The starting design is a 124-residue nanobody against a YbaB/EbfC DNA-binding family protein from Catellatospora. All structures and binding outcomes described here are computed predictions, not measurements.

Target sequence: MFGDPEEGYRRVDDWQAAIEARAARARELAQRQSELGATVSVAEGSVTATVDHSGRLTTLKLDDRVRGWSLEKLSRTVIEANDAARQAVRTQLDQLIDEAGLRDAP

Starting nanobody: QVQLVESGGGLVQPGGSLRLSCAASGFTLSTYNVAWFRQAPGKEREGVSWLLSLLGTTTYVDSVKDRFTISRHNANNTVYLQMNMLKPEDTAIYYCAAIPPTFYSRGSSGYKYWGQGTQVTVSS

Residues are numbered sequentially along each chain, not by an antibody scheme. The nanobody's CDR3 loop runs along a target strand and the adjoining helix end, with binder Thr102, Tyr104 and Arg106 forming backbone-to-backbone hydrogen bonds to target Thr39, Gly37 and Glu35, respectively. Binder Phe103 and Ser109 reach helical parts of the target, while Leu54 and Leu55 of CDR2 rest on its strands. This design is the first baseline.

## Candidate 1

Y104F removes the hydroxyl from a binder tyrosine that lies against target Gly37, Ala38 and Thr50. Predicted affinity is lower, and no reliable binding pose emerges. A polar group may be useful here, although the baseline shows no hydrogen bond from this hydroxyl.

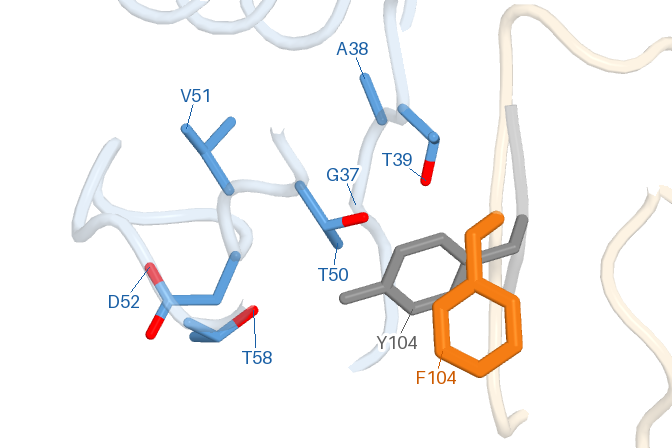
Y104F overlaid on the baseline pose, with the old side chain gray, the new one orange and target residues, including Gly37, Ala38 and Thr50, blue. In every panel, a dashed line is a polar contact in that particular model; the text goes by what most predictions agree on, which may be fewer bonds.

## Candidate 2

L55V, G56N, F103Y and S105N are combined. Binder Leu55 contacts target Thr39, Thr48, Thr59 and Lys61, and Phe103 meets target Ala88 and Gln92; Ser105 is marginal and Gly56 has no stable partner. The candidate is predicted to bind more weakly. Its placement is uncertain, but valine may be too short to cover leucine's patch.

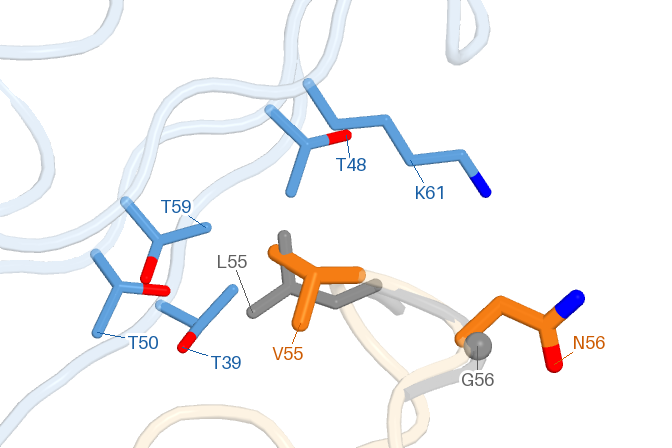
L55V and G56N on the baseline pose, with target Thr39, Thr48, Thr59 and Lys61.

## Candidate 3

S109E replaces the binder serine that hydrogen-bonds to target Arg32. The mutation is predicted to be harmful, leaving no dependable pose. Glutamate could in principle pair with arginine, but its extra length may not suit this spacing.

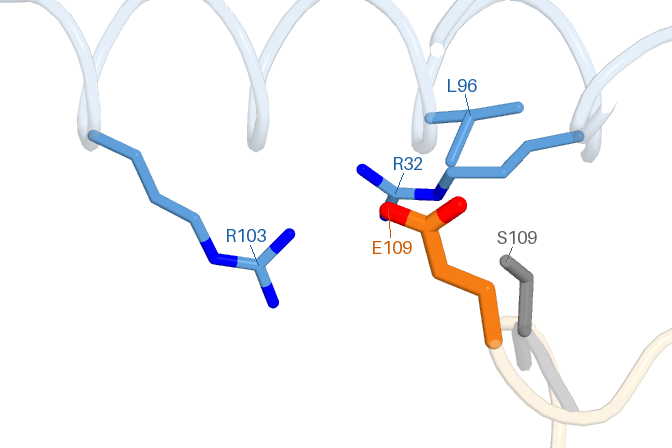
S109E on the baseline pose, with target Arg32, Leu96 and Arg103.

## Candidate 4

L55Y, F103Y, Y104W and S109K enlarge binder residues that contact the target's strands, its Ala88 and Gln92 patch, and its Arg32. Predicted affinity falls, and the complex is poorly defined. Crowding is plausible, though no single mutation can be blamed.

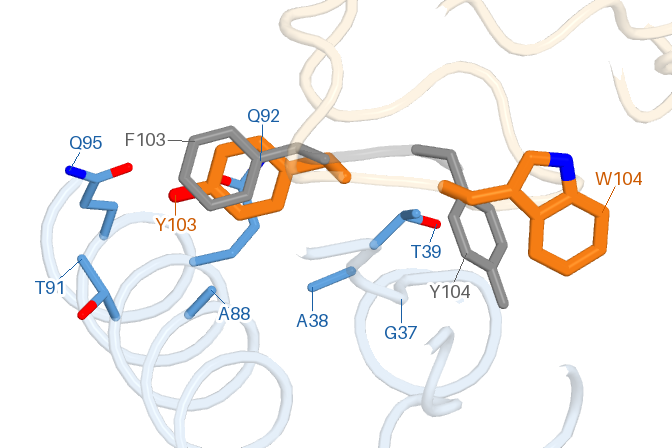
Y104W and F103Y on the baseline pose, with target Gly37, Ala38, Ala88 and Gln92.

## Candidate 5

This candidate carries L52Q, I99R, P100D and T102V. Binder Thr102 pairs with the target Thr39 backbone, Ile99 grazes target Gln92, and Leu52 and Pro100 lack consistent contacts. Binding is predicted to be weaker. No trustworthy pose results; new charges and a lost proline might alter the shape of CDR3.

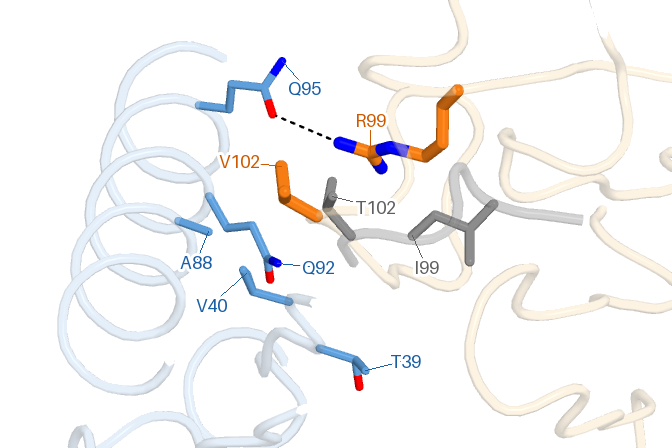
T102V and I99R, with target Thr39, Val40, Ala88 and Gln92.

## Candidate 6

P101Y, T102Y, F103P and S109K all fall in CDR3. The old residues respectively brush target Thr39, bond to its backbone, cover target Ala88 and Gln92, and bond to target Arg32. The set is predicted to be harmful, and its contacts cannot be assigned. Relocating a proline could distort the segment that pairs with the target strand.

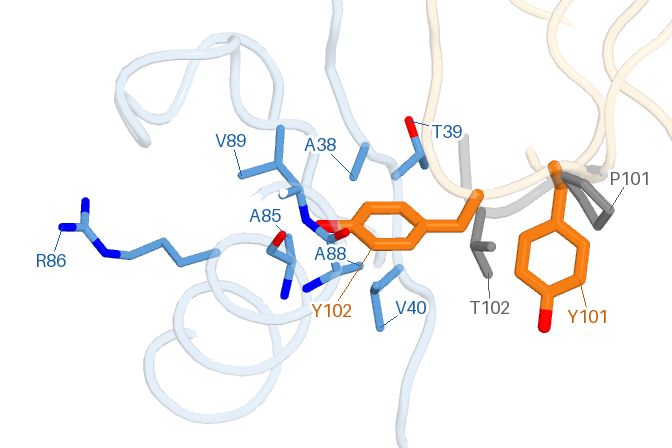
T102Y and P101Y on the baseline pose, with target Thr39, Val40 and Ala88.

## Candidate 7

L54N, F103S, Y104V and G107R come together. Binder Leu54 touches target Thr39 and Ser41, the aromatic residues rest on target helix and strand, and Gly107 skims target Glu35. Predicted affinity is lower, with no settled pose. Loss of nonpolar contact surface is a possible cause.

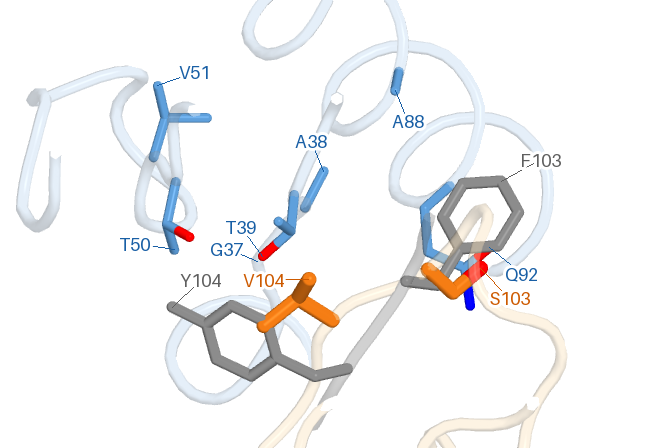
Y104V and F103S on the baseline pose, with target Gly37, Thr50, Ala88 and Gln92.

## Candidate 8

L55V and F103Y again alter the binder's strand and helix contacts, now alongside S105D and G107N, at positions that only brush the target around Glu35. This nanobody is predicted to bind more weakly and cannot be placed reliably. The mutations shared with candidate 2 may contribute, but neither candidate isolates them.

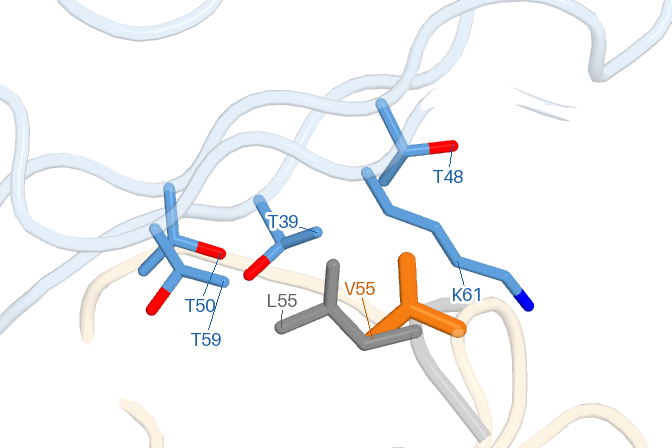
L55V on the baseline pose, with target Thr39, Thr48, Thr59 and Lys61.

## Candidate 9

L52N changes a CDR2 leucine that has no persistent target contact. Predicted affinity is higher, and the candidate becomes the baseline. Binder Asn52 hydrogen-bonds to target Thr39, while binder Tyr104 gains contact with target Leu36 and a hydrogen bond to the target Val51 backbone. The short amide probably helps by giving the threonine a polar partner, which leucine cannot be.

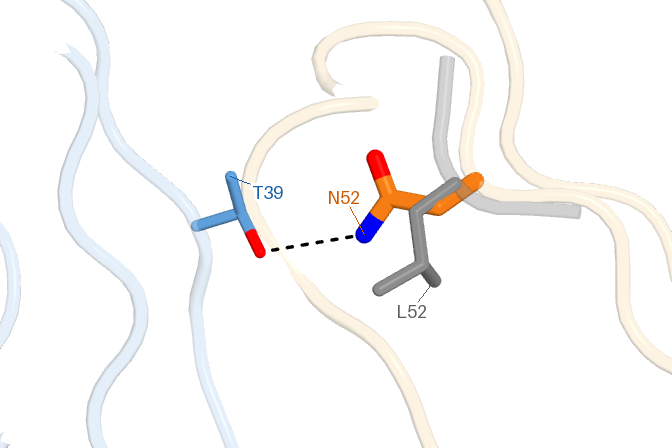
L52N, with target Thr39.

## Candidate 10

T102I, F103Y and Y104T rewrite the middle of CDR3. Binder Thr102 and Tyr104 pair with the target strand, the tyrosine also reaching target Thr50 and Val51, and Phe103 lies on target Ala88 and Gln92. The candidate is predicted to bind much more tightly, and all three mutations join the baseline.

The backbone pairing persists. Binder Ile102 adds contact with target Val40 and Ala88, Tyr103 keeps the helix contacts, and Thr104 makes new hydrogen bonds to the backbone of target Gly37 and Ala38. A hydroxyl held close to the main chain may suit this exposed backbone, although the credit cannot be divided among the mutations.

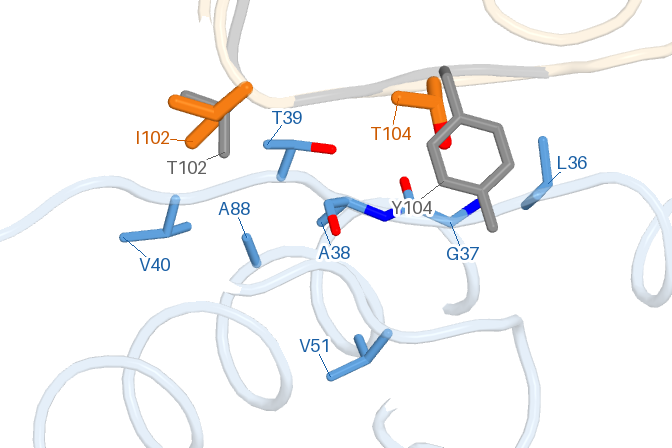
Y104T and T102I, with target Gly37, Ala38, Val40 and Ala88.

## Candidate 11

N52Y, I102M and Y103T replace binder residues that bond to target Thr39 or touch target Val40, Ala88 and Gln92. Predicted affinity is far lower. The nanobody adopts a different pose, with its Tyr52 against target Glu99 and Leu102, and its Met102 and Thr103 backbones bonded to target Gln95. Losing the amide and the helix-facing ring together may undermine the original arrangement.

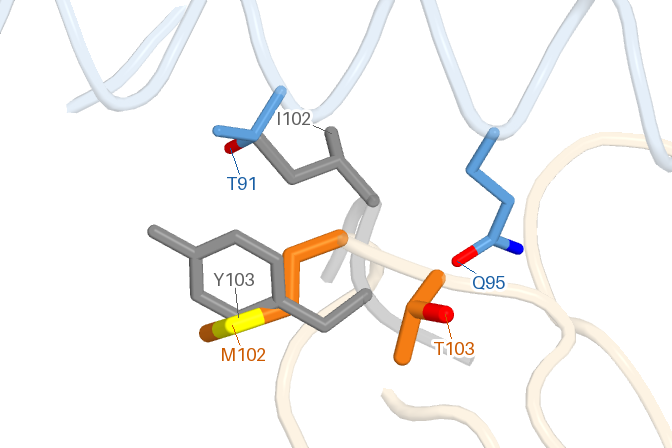
I102M and Y103T, with the baseline binder overlaid on the new pose beside target Thr91 and Gln95.

## Candidate 12

G107K puts a long, charged side chain on a binder glycine that just reaches target Glu35. It is predicted to be very harmful, and no clear pose remains. So slight a contact does not explain the loss; the loop may need glycine's small size or backbone freedom.

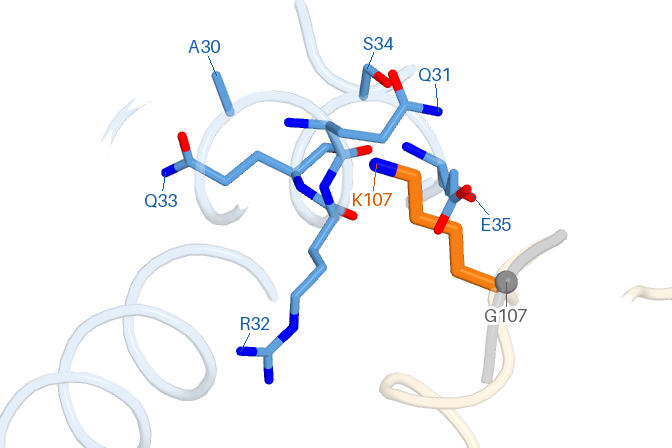
G107K on the baseline pose, with target Ala30 through Glu35.

## Candidate 13

S105T adds a methyl group to a binder serine in glancing contact with target Glu35, Leu36 and Gln92. The nanobody is predicted to bind far more weakly, with its position unresolved. The contacts offer no clear reason, though branching may be awkward between the backbone-paired binder residues Thr104 and Arg106.

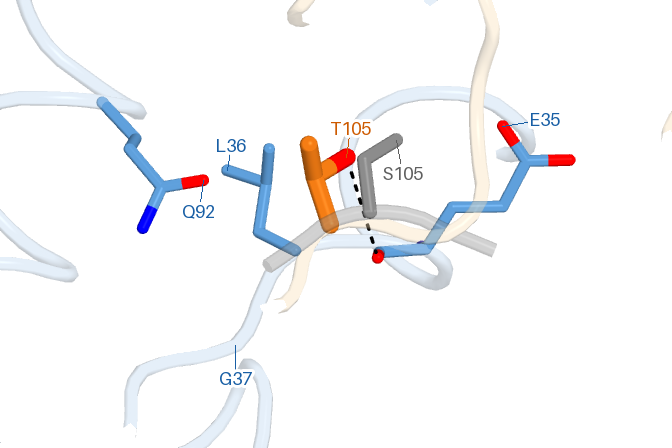
S105T, with target Glu35, Leu36, Gly37 and Gln92.

## Candidate 14

L54R, L55I, I99P and S109T span both contacting loops. The binder leucines cover the target strands around Thr39, Ile99 grazes target Gln92, and Ser109 bonds to target Arg32. Predicted affinity drops sharply. With no credible pose, disturbed CDR2 packing and a proline-constrained CDR3 both remain possible explanations.

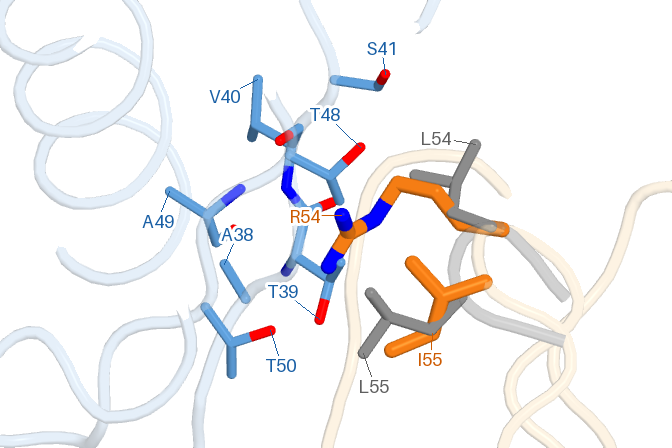
L54R and L55I on the baseline pose, with target Thr39, Val40 and Thr48.

## Candidate 15

N52I makes nonpolar the binder residue that touches and hydrogen-bonds to target Thr39. Weaker binding is predicted. Binder Ile52 hardly reaches that threonine, and Ile102 loses target Ala88, although Thr104 gains packing against target Gly37. As with leucine here, the missing hydrogen bond is the likely cost.

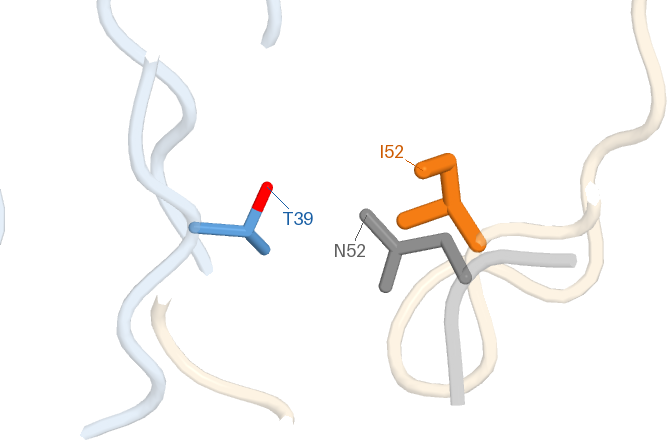
N52I, with target Thr39.

## Candidate 16

Y103L, T104I and G110L are introduced together. Binder Tyr103 covers target Ala88 and Gln92, Thr104 bonds to target Gly37 and Ala38, and Gly110 skims target Gln92. Predicted affinity is lower. Binder Leu103 retains only the glutamine contact, and Ile104 stays paired with target Gly37 but lacks threonine's additional hydrogen bonds. New packing, of Leu110 against target Leu36 and Leu96 and of Ser109 against target Arg32, apparently fails to compensate.

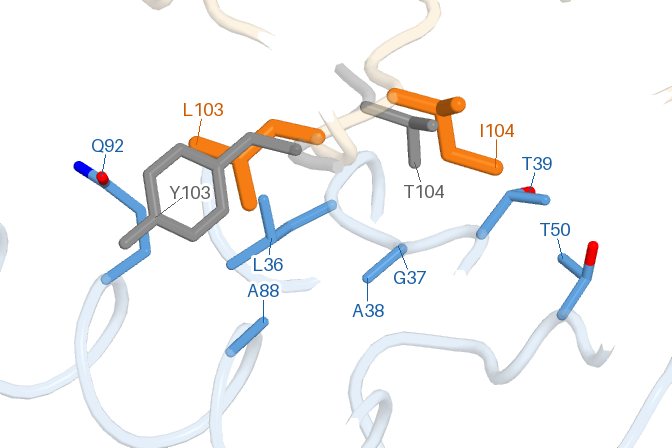
T104I and Y103L, with target Gly37, Ala38, Ala88 and Gln92.

## Candidate 17

I102G removes the binder side chain that touches target Val40 and Ala88. The mutation is predicted to be essentially harmless but brings no gain, so the baseline stands. Binder Gly102 keeps the backbone hydrogen bond to target Thr39, suggesting that the main chain matters more here than side-chain packing.

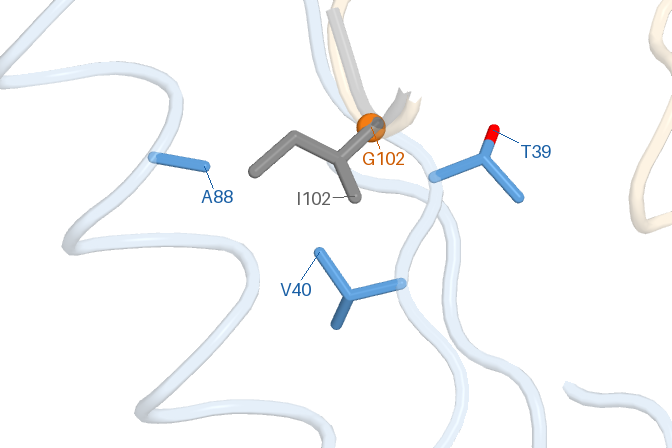
I102G, with target Thr39, Val40 and Ala88.

## Candidate 18

The mutations are T31D, L54I, P101A and I102V. Binder Thr31, in CDR1, and Pro101 have no stable partners; Leu54 touches target Thr39 and Val40, and Ile102 touches target Val40 and Ala88. The candidate is predicted to bind more tightly and becomes the baseline. Binder Asp31 remains unengaged, while Ile54 contacts target Thr39, Ala101 brushes it and Val102 stays paired with its backbone. These contacts do not account for the gain.

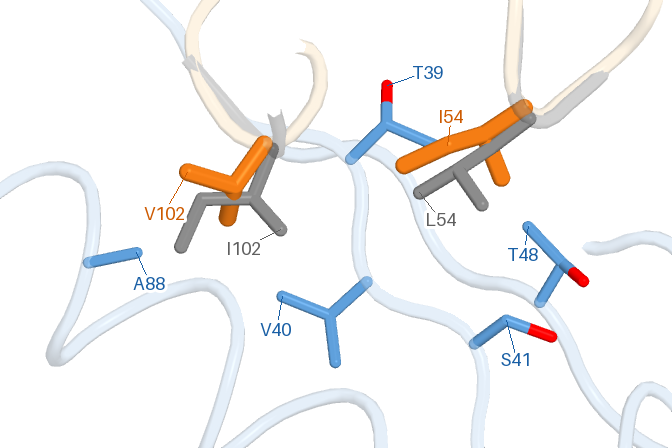
I102V and L54I, with target Thr39, Val40, Ser41 and Ala88.

## Candidate 19

L55V, V102T and Y103W alter the binder residues that respectively span target Thr39, Thr48, Thr59 and Lys61, pair with target Thr39, and cover target Ala88 and Gln92. Predicted affinity is much lower. Binder Val55 reaches only target Thr48 and Lys61, while Thr102 stays paired. Binder Trp103 adds contact with target Gln95 and a hydrogen bond to the target Ala88 backbone, and Ser109 gains one to target Glu35. Reduced strand coverage may outweigh these additions, but L55V is never tested alone.

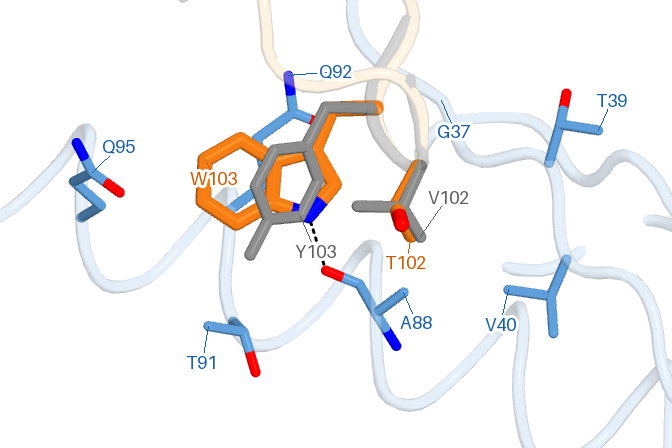
Y103W and V102T, with target Thr39, Ala88, Gln92 and Gln95.

## What the predictions favor

Candidate 18 is the best design, with a confidently modelled interface and far higher predicted affinity than the start. It carries T31D, L52N, L54I, P101A, T102V, F103Y and Y104T.

Final nanobody: QVQLVESGGGLVQPGGSLRLSCAASGFTLSDYNVAWFRQAPGKEREGVSWLNSILGTTTYVDSVKDRFTISRHNANNTVYLQMNMLKPEDTAIYYCAAIPAVYTSRGSSGYKYWGQGTQVTVSS

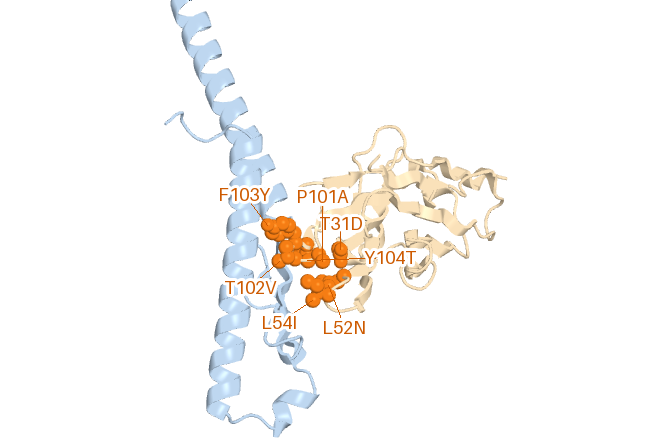
The final complex, with the target pale blue, the binder pale orange and side chains that differ from the start as orange spheres.

The predictions favor a CDR3 whose backbone at positions 102, 104 and 106 pairs with target Thr39, Gly37 and Glu35. Short polar binder side chains support this pairing: Asn52 at target Thr39, Thr104 at the target Gly37 backbone, and Ser109 at target Arg32. Single mutations make the clearest case for Asn52. Position 102 is more permissive, accepting glycine, valine or isoleucine in the improved designs.

For packing, the favored binder has an aliphatic residue at 54, leucine at 55 across the target's threonine-rich strands, and tyrosine or phenylalanine at 103 against target Ala88 and Gln92, though these preferences rest on combined mutations. The predictions argue against nonpolar residues at binder positions 52 and 104, glutamate at 109, and enlarging Ser105 or Gly107, where a single substitution can be very costly even though the original residue scarcely meets the target.